Student: The target is a plasmid stabilization protein from Nitrospirota, and the binder is a nanobody.

Target sequence: MLKLKLEKSFVRKISKIIKHSSAIEDKLSKTFNLLQQDPFNPLLKTHPLAGFLKGLYSCSLTHNIRIVFKLNNDIVHLVNIGTHDEVYKKIL

Starting nanobody: QVQLVESGGGMVQPGGSLRLSCAASGFTINNAGMSWVRRAPGKGPEWVSYIFKNVNVTLYADSVKGRFTISRDNAKNTLYLQMNSLKPEDTALYYCARRGSSDSPLDYWGQGTQVTVSS

Co-folded model of the target and the binder:
Amino acid sequence: MLKLKLEKSFVRKISKIIKHSSAIEDKLSKTFNLLQQDPFNPLLKTHPLAGFLKGLYSCSLTHNIRIVFKLNNDIVHLVNIGTHDEVYKKIL
Amino acid sequence: QVQLVESGGGMVQPGGSLRLSCAASGFTINNAGMSWVRRAPGKGPEWVSYIFKNVNVTLYADSVKGRFTISRDNAKNTLYLQMNSLKPEDTALYYCARRGSSDSPLDYWGQGTQVTVSS
Repeated sequence: MLKLKLEKSFVRKISKIIKHSSAIEDKLSKTFNLLQQDPFNPLLKTHPLAGFLKGLYSCSLTHNIRIVFKLNNDIVHLVNIGTHDEVYKKIL
Repeated sequence: QVQLVESGGGMVQPGGSLRLSCAASGFTINNAGMSWVRRAPGKGPEWVSYIFKNVNVTLYADSVKGRFTISRDNAKNTLYLQMNSLKPEDTALYYCARRGSSDSPLDYWGQGTQVTVSS
């Protein structure tokens, strides 16, 4: 299984999100397990990002919330979470 | 019936270590997100640490990051907080709490265990 490393920006955002929604917390737990097993599991709908975000991937948490991550060896680095506009407009 | 019982508190000098335990009954601890929360004298509750259900993903407040470690032992149905490099500002009543619904994000709390860090 791959290891997850949650970057500071990701931790800050999910701390706020789970405070307000147990449904999102459940989806996070399931998504974390899928990412550890296989970041390219079809359920994640993972795709590579381009431009300034080249080298990163995006996967689906909900229909409107995405997680941005980087793969390095056996580590999945979780870098950002938010709506499409939020994750693509803000650079780490 | 859901019950959370904290233990392991005590008095320790600055730089010392303590390990808090939270024994859970009435539910399987791995099936719920769990928190440590502390309340210092004269202050409101301060979130300390969180562990997600069904996965060993952990979160920490900036004030404790690198010094505290949350974990759980599913066989003993128990949550832990390992506290190292303790400081006087860590003095507080420490509670474990279970993640609830959106309307009640922390729905069950223990009675707390006192941690006192003084020279």

How does the starting design sit on the target?

Tutor: Every structure and effect on binding here is computed, with nothing measured. Numbering runs sequentially along each chain, with no antibody scheme.

The nanobody's CDR2 covers a mostly helical surface. Its Phe52 lies against target Ile14, Ile18, Glu25, Leu28 and Phe32, while its Val55, Val57 and Leu59 extend the patch to target Leu6, Val11 and Asn33. Binder Tyr50 hydrogen-bonds to target Glu25, Lys53 forms a salt bridge with Asp26, and Lys53 and Asn54 make backbone hydrogen bonds with Ser29 and Asn33, respectively. From CDR3, Arg99 and Ser102 reach the region around target Ser22.

Student: Binder Arg99 rests on target Ser22 and hydrogen-bonds to the backbone of Ile18 and Ser21. Does Arg99→Asp hurt predicted binding?

Tutor: Yes, badly, and the mutant has no reliable pose. Aspartate is short and cannot donate those hydrogen bonds, and its negative charge probably sits poorly near target Glu25.

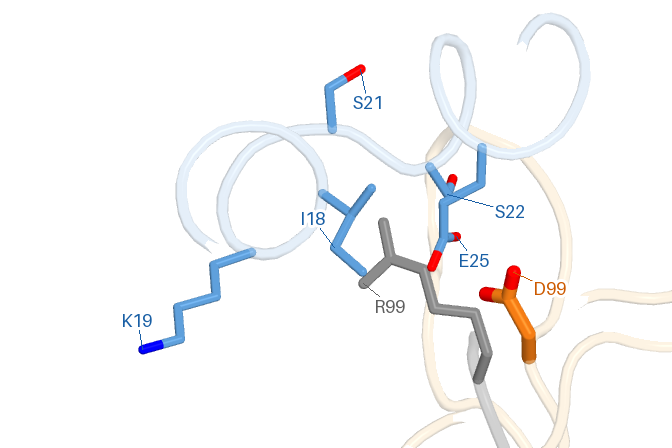
Arg99→Asp, with the old side chain gray, the new one orange, and target residues including Ile18, Ser21, Ser22 and Glu25 blue. Here and below, any dashes link polar atoms that lie close in one sampled model; the text counts only contacts that most of the models share.

Student: Binder Asn30 has no steady target contact, while Tyr50 touches target Ile18 and bonds to Glu25. Is Asn30→Ser/Tyr50→Met predicted to improve on the starting design?

Tutor: Yes, it is an improvement and becomes the current lead. Ser30 makes no steady contact either. Met50 keeps the Ile18 contact without the hydrogen bond, and binder Phe52 loses its contact with Ile18. A flexible, nonpolar side chain may suit that isoleucine better, although the two substitutions are not separated.

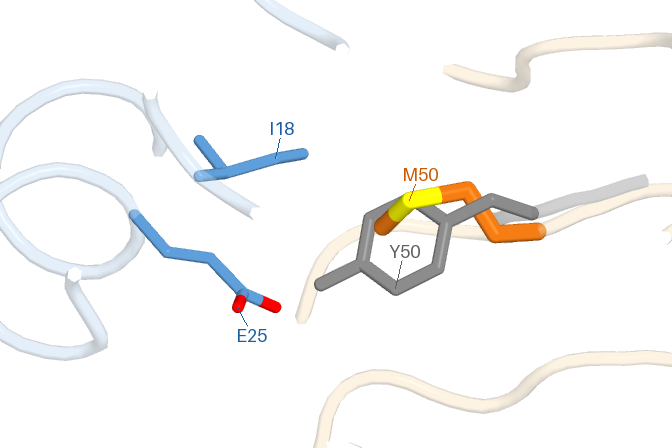
Tyr50→Met beside target Ile18 and Glu25.

Student: Binder Asn54 bonds to target Asn33, Val57 touches Leu6 and Phe32, Leu59 touches Val11 and Ile14, and Ser102 now grazes His20 and Ser22. Does Asn54→Pro/Val57→Leu/Leu59→Arg/Ser102→Thr retain, exceed or fall short of the current lead's predicted binding?

Tutor: It falls far short, with no dependable placement on the target. Arginine may bring charge into a hydrophobic patch, and proline may distort CDR2, but no single substitution can be blamed.

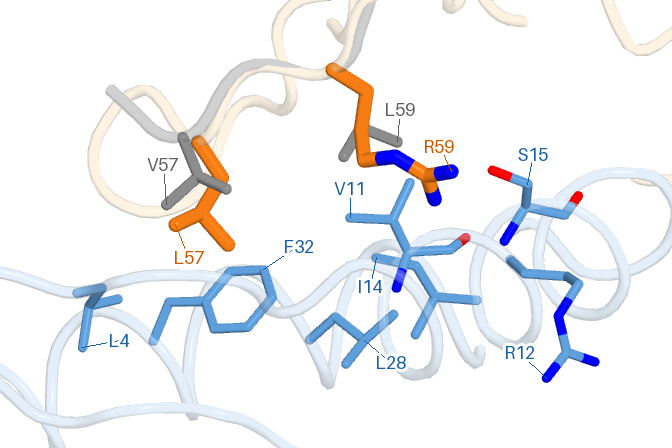
Leu59→Arg and Val57→Leu laid onto the earlier design's pose, near target Val11, Ile14 and Phe32.

Student: Binder Ser101 only brushes target Ser22. Is Ser101→Gly expected to improve or spoil binding?

Tutor: It is expected to improve it, and this mutant becomes the current lead. Gly101 still only brushes Ser22, so the contacts do not explain the gain. Glycine might let the loop bend more comfortably.

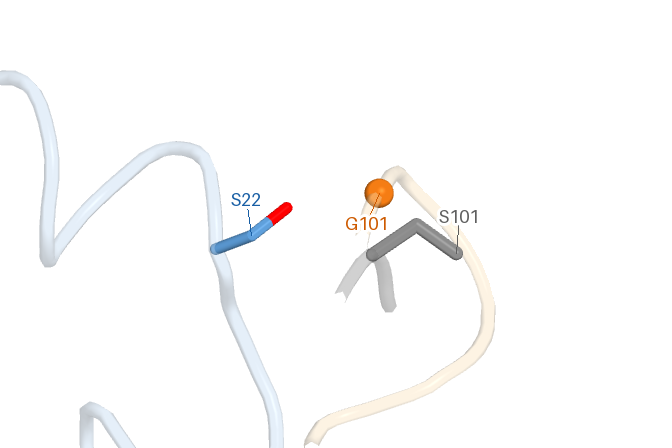
Ser101→Gly beside target Ser22.

Student: In the current lead, Arg99 lies against target Glu25 and forms a salt bridge with it. Does Arg99→Trp hurt modelled binding?

Tutor: Yes, severely, and no trustworthy pose emerges. Tryptophan has no charge to pair with glutamate, and its rigid ring may fit poorly there.

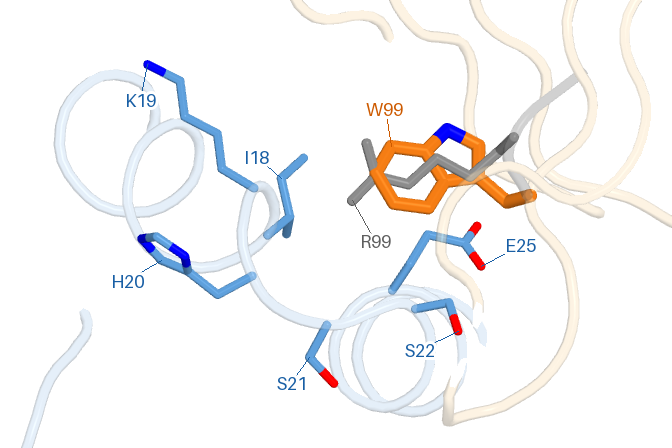
Arg99→Trp near target Ile18, Ser22 and Glu25.

Student: Binder Gly33 grazes target Glu25 and Gly101 grazes Ser22, while Leu59 covers Val11 and Ile14 and Arg99 pairs with Glu25. Is Gly33→Glu/Leu59→Val/Arg99→Ile/Gly101→Ala a predicted improvement on the current lead?

Tutor: No, it is a large step backward, and its pose is uncertain. Removing the salt bridge while adding a negative charge near Glu25 is a plausible cause, though four substitutions change together.

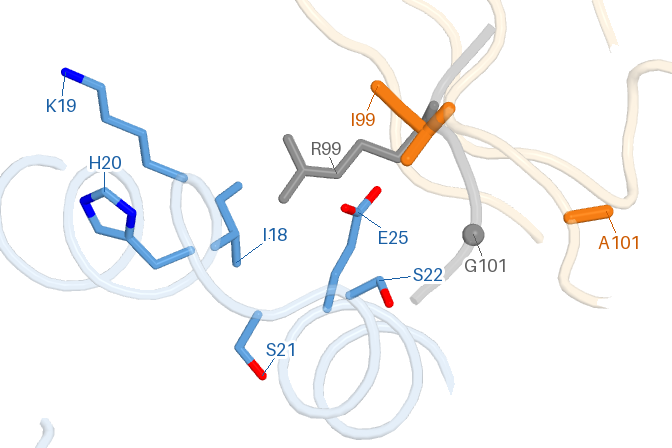
Arg99→Ile and Gly101→Ala laid onto the earlier design's pose, near target Ile18, Ser22 and Glu25.

Student: Binder Ser30 and Asn31 lack steady contacts, Met50 rests on target Ile18, and Gly101 brushes Ser22. Does Ser30→Asn/Asn31→Asp/Met50→Tyr/Gly101→Ser match, exceed or fall short of the current lead's computed binding?

Tutor: It falls short by a wide margin. Tyr50 touches Ile18 and regains its hydrogen bond to target Glu25, while the other three make no steady contact. This is the starting design plus Asp31, so the loss may reflect undoing the earlier gains, with the aspartate's share unknown.

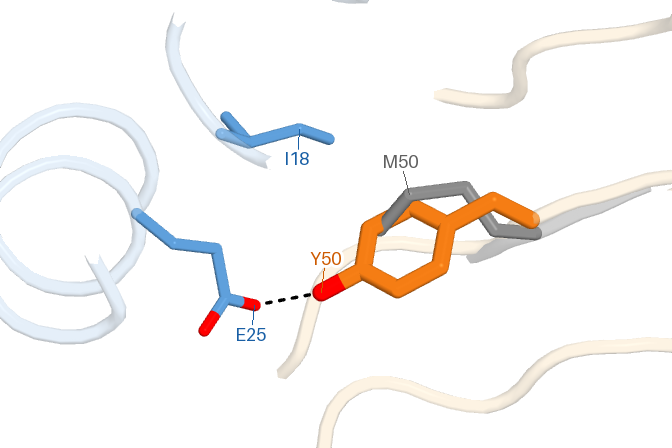
Met50→Tyr beside target Ile18 and Glu25.

Student: Is Arg99→Ile alone, replacing the partner of target Glu25, expected to improve or spoil binding?

Tutor: It is expected to spoil it greatly, leaving no convincing pose. This substitution is damaging even without companions, probably because a short, branched hydrocarbon cannot replace the salt bridge.

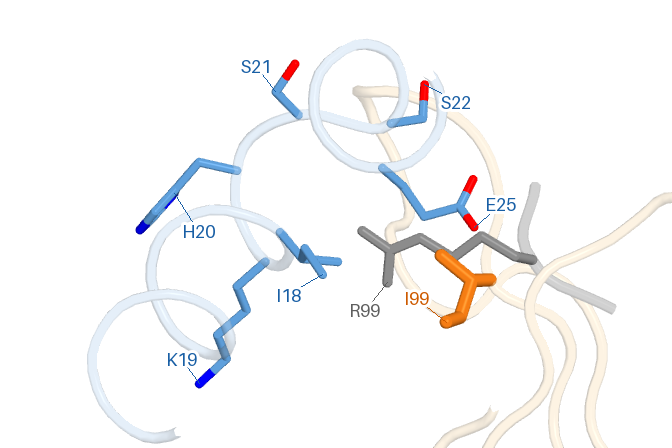
Arg99→Ile near target Ile18, Ser22 and Glu25.

Student: Arg99→Lys puts a different positive residue at the position that pairs with target Glu25. Does it hurt predicted binding?

Tutor: Yes, it hurts, though less than isoleucine does. Lys99 makes only glancing contact with target Ile18 and Glu25. Charge alone seems insufficient, and arginine's longer reach and broad, hydrogen-bonding guanidinium group probably matter.

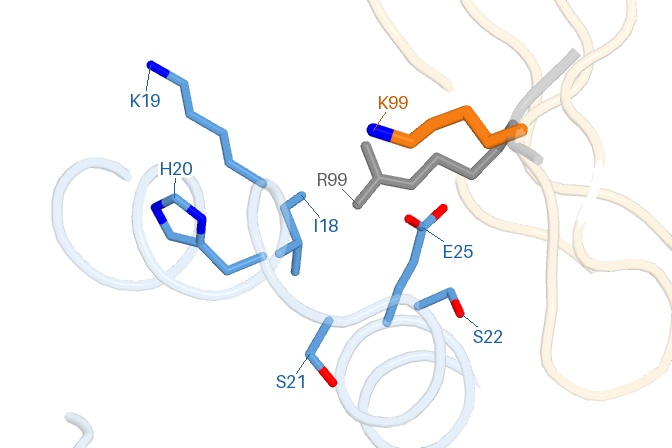
Arg99→Lys near target Ile18, Ser22 and Glu25.

Student: Binder Gly33, in CDR1, scarcely reaches target Glu25. Is Gly33→Ser predicted to improve on the current lead?

Tutor: No, it is a step backward. Ser33 gains a hydrogen bond to Glu25, but binder Val55 loses a contact with target Ser29. Even a small side chain here may nudge the neighbouring CDR2 out of position.

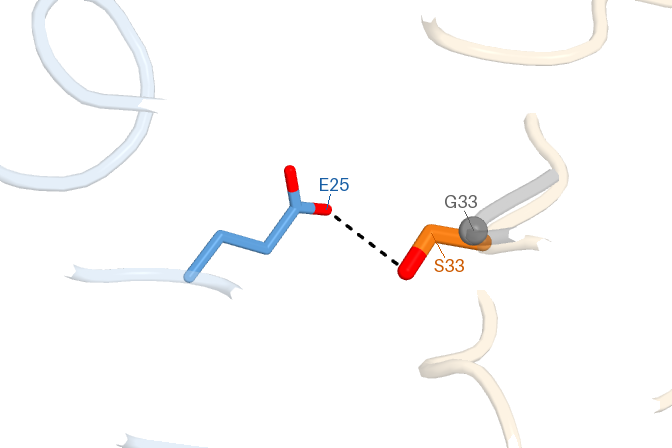
Gly33→Ser beside target Glu25.

Student: Binder Phe52 touches target Ile14, Glu25, Leu28 and Phe32. Asn54 bonds to target Asn33, Val55 meets Ser29, Phe32 and Asn33, and Gly101 grazes Ser22. Does Phe52→Leu/Asn54→His/Val55→Ser/Gly101→Leu retain, exceed or fall short of the current lead's predicted binding?

Tutor: It falls far short and cannot be placed with confidence. Shrinking the aromatic residue and making position 55 polar probably weakens the central hydrophobic patch, although the individual effects are unresolved.

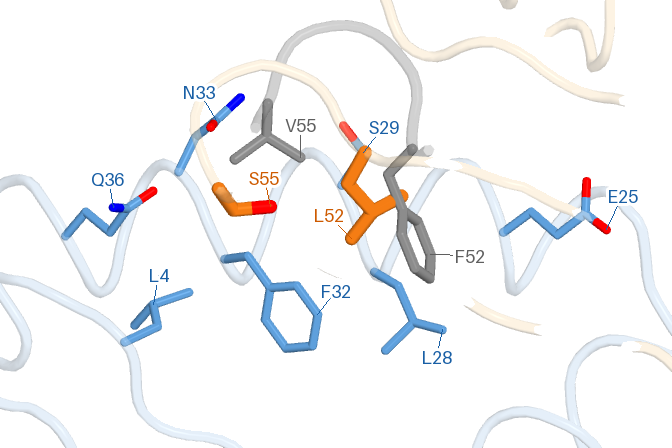
Phe52→Leu and Val55→Ser near target Leu28, Ser29, Phe32 and Asn33.

Student: Binder Asp103, in CDR3, has no lasting contact with the target. Is Asp103→Thr expected to improve or spoil binding?

Tutor: It is expected to improve it, and Thr103 joins the current lead. It has no lasting contact either, so the contacts offer no explanation. One possibility is that a less negative loop suits a surface bearing target Glu25 and Asp26.

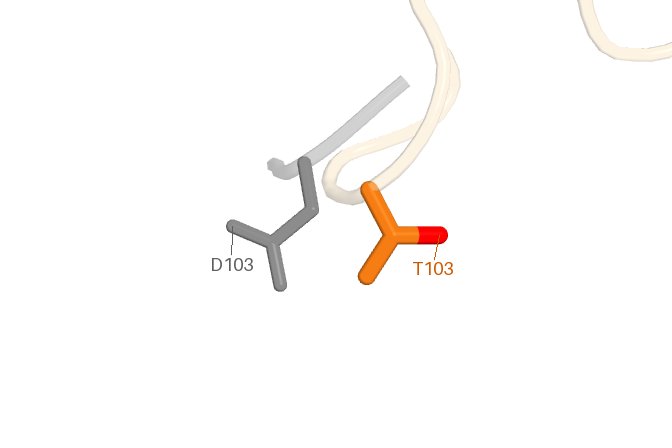
Asp103→Thr, with no target residue close enough to be drawn.

Student: Binder Arg99 still pairs with target Glu25. Does Arg99→Leu hurt computed binding?

Tutor: Yes, heavily. Leu99 touches Glu25 but cannot form the salt bridge. Binder Phe52 gains contact with target Ile18, and Lys53 gains packing and a backbone hydrogen bond with Glu25, while Val55 loses Ser29 and Asn33. The added contacts apparently cannot make up for what is lost.

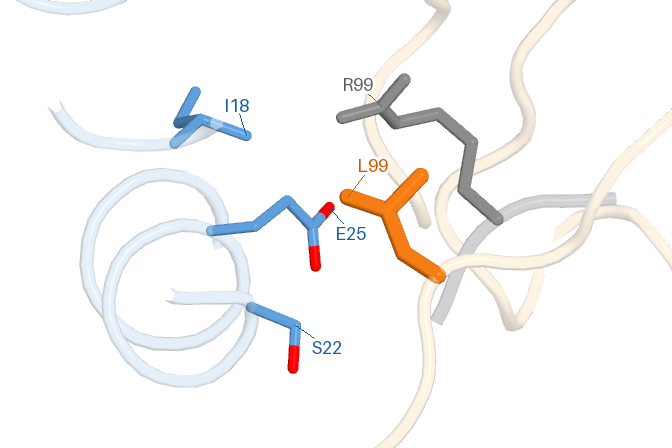
Arg99→Leu near target Ile18, Ser22 and Glu25.

Student: Binder Ile29 and Leu106 have no steady contacts, and Gly100 and Gly101 skim target Ser22. Is Ile29→Leu/Gly100→Lys/Gly101→Ser/Leu106→Gln a predicted improvement on the current lead?

Tutor: Yes, it is an improvement, and all four substitutions carry forward. Leu29 and Gln106 make no steady contact, Lys100 skims Ser22, and Ser101 skims Ser22 and Asp26. The binder's unchanged Ser102 gains backbone and side-chain hydrogen bonds to target Asp26, while Val55 loses its contact with Ser29.

CDR3 may be settling into a more suitable shape, but no one substitution earns the credit. Serine's return at 101 suggests that the earlier benefit of glycine depends on its neighbours or is outweighed here.

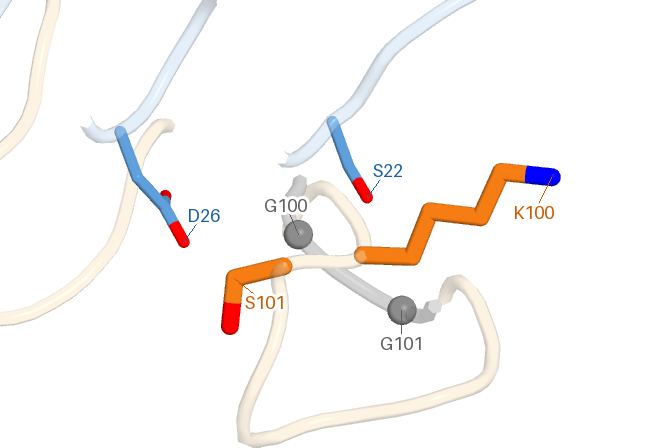
Gly101→Ser and Gly100→Lys near target Ser22 and Asp26, with the old binder laid onto the new pose.

Student: Given those bonds from binder Ser102 to target Asp26, does Ser102→Lys retain, exceed or fall short of the current lead's modelled binding?

Tutor: It roughly retains it, and the current lead keeps serine. Lys102 preserves the backbone bond and loses the side-chain one, which suggests that the hydroxyl is dispensable.

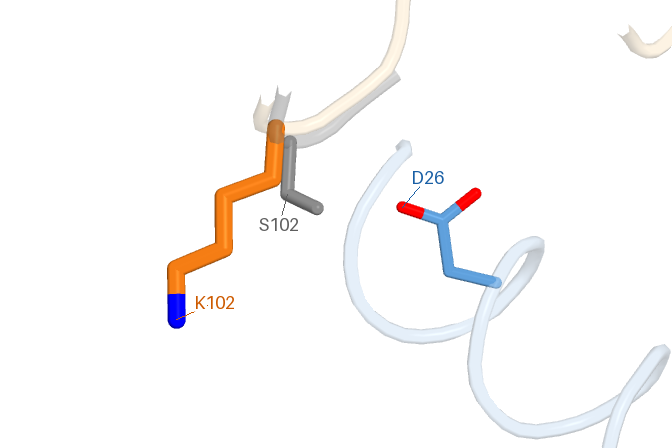
Ser102→Lys beside target Asp26.

Student: Binder Leu29 and Pro105 lack steady contacts, Met50 lies against target Ile18, and Lys100 brushes Ser22. Is Leu29→Ile/Met50→Tyr/Lys100→Gly/Pro105→Gly expected to improve or spoil binding?

Tutor: It is expected to spoil it greatly. Tyr50 touches target Ile18 and Glu25 and hydrogen-bonds to the latter, and binder Arg99 gains a bond to the Ile18 backbone. Gly100 brushes Ser22, while Ile29 and Gly105 make no steady contact. These contacts do not explain the loss. Two added glycines may loosen CDR3, or tyrosine may fit less well than methionine.

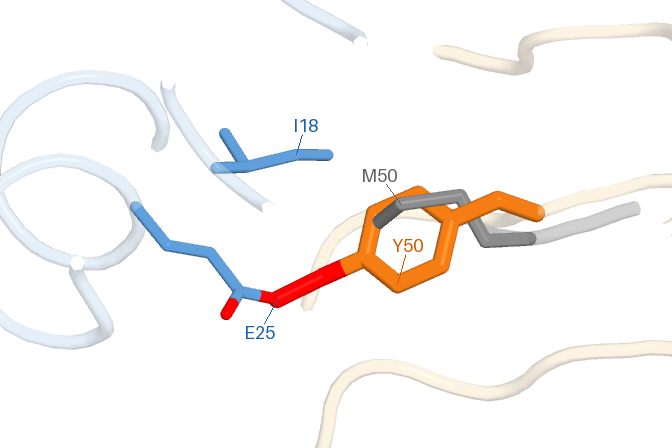
Met50→Tyr with target Ile18 and Glu25.

Student: Which design comes out best overall?

Tutor: The one carrying Ile29→Leu/Asn30→Ser/Tyr50→Met/Gly100→Lys/Asp103→Thr/Leu106→Gln. Its predicted binding is far better than the starting design's, and its interface is modelled with confidence.

Final nanobody: QVQLVESGGGMVQPGGSLRLSCAASGFTLSNAGMSWVRRAPGKGPEWVSMIFKNVNVTLYADSVKGRFTISRDNAKNTLYLQMNSLKPEDTALYYCARRKSSTSPQDYWGQGTQVTVSS

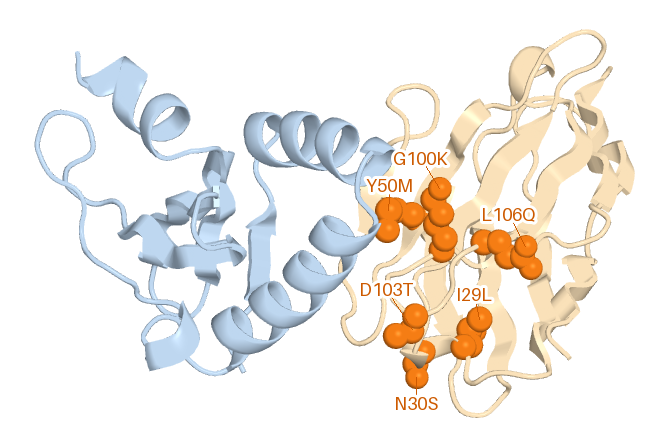
The whole final complex, with the target pale blue, the binder pale orange and the side chains that differ from the start as orange spheres.

Student: What does this target want from a binder?

Tutor: The predictions favor a hydrophobic CDR2 face, with binder Met50 on target Ile18, Phe52 on Leu28 and Phe32, Val55 and Val57 around Phe32, and Leu59 on Val11 and Ile14. They also favor partners for the target's acidic residues: Arg99 for Glu25, and Lys53 and the backbone at 102 for Asp26. Position 102 accepts serine or lysine, but every replacement tried at 99 does worse, even lysine.

In the binder, they prefer glycine to serine at 33 and threonine to aspartate at 103. Methionine at 50 accompanies better results than tyrosine, though that change never comes alone. They argue against replacing Arg99, against combinations that shrink the hydrophobic face or make it polar, and against assuming that an extra hydrogen bond makes a better design.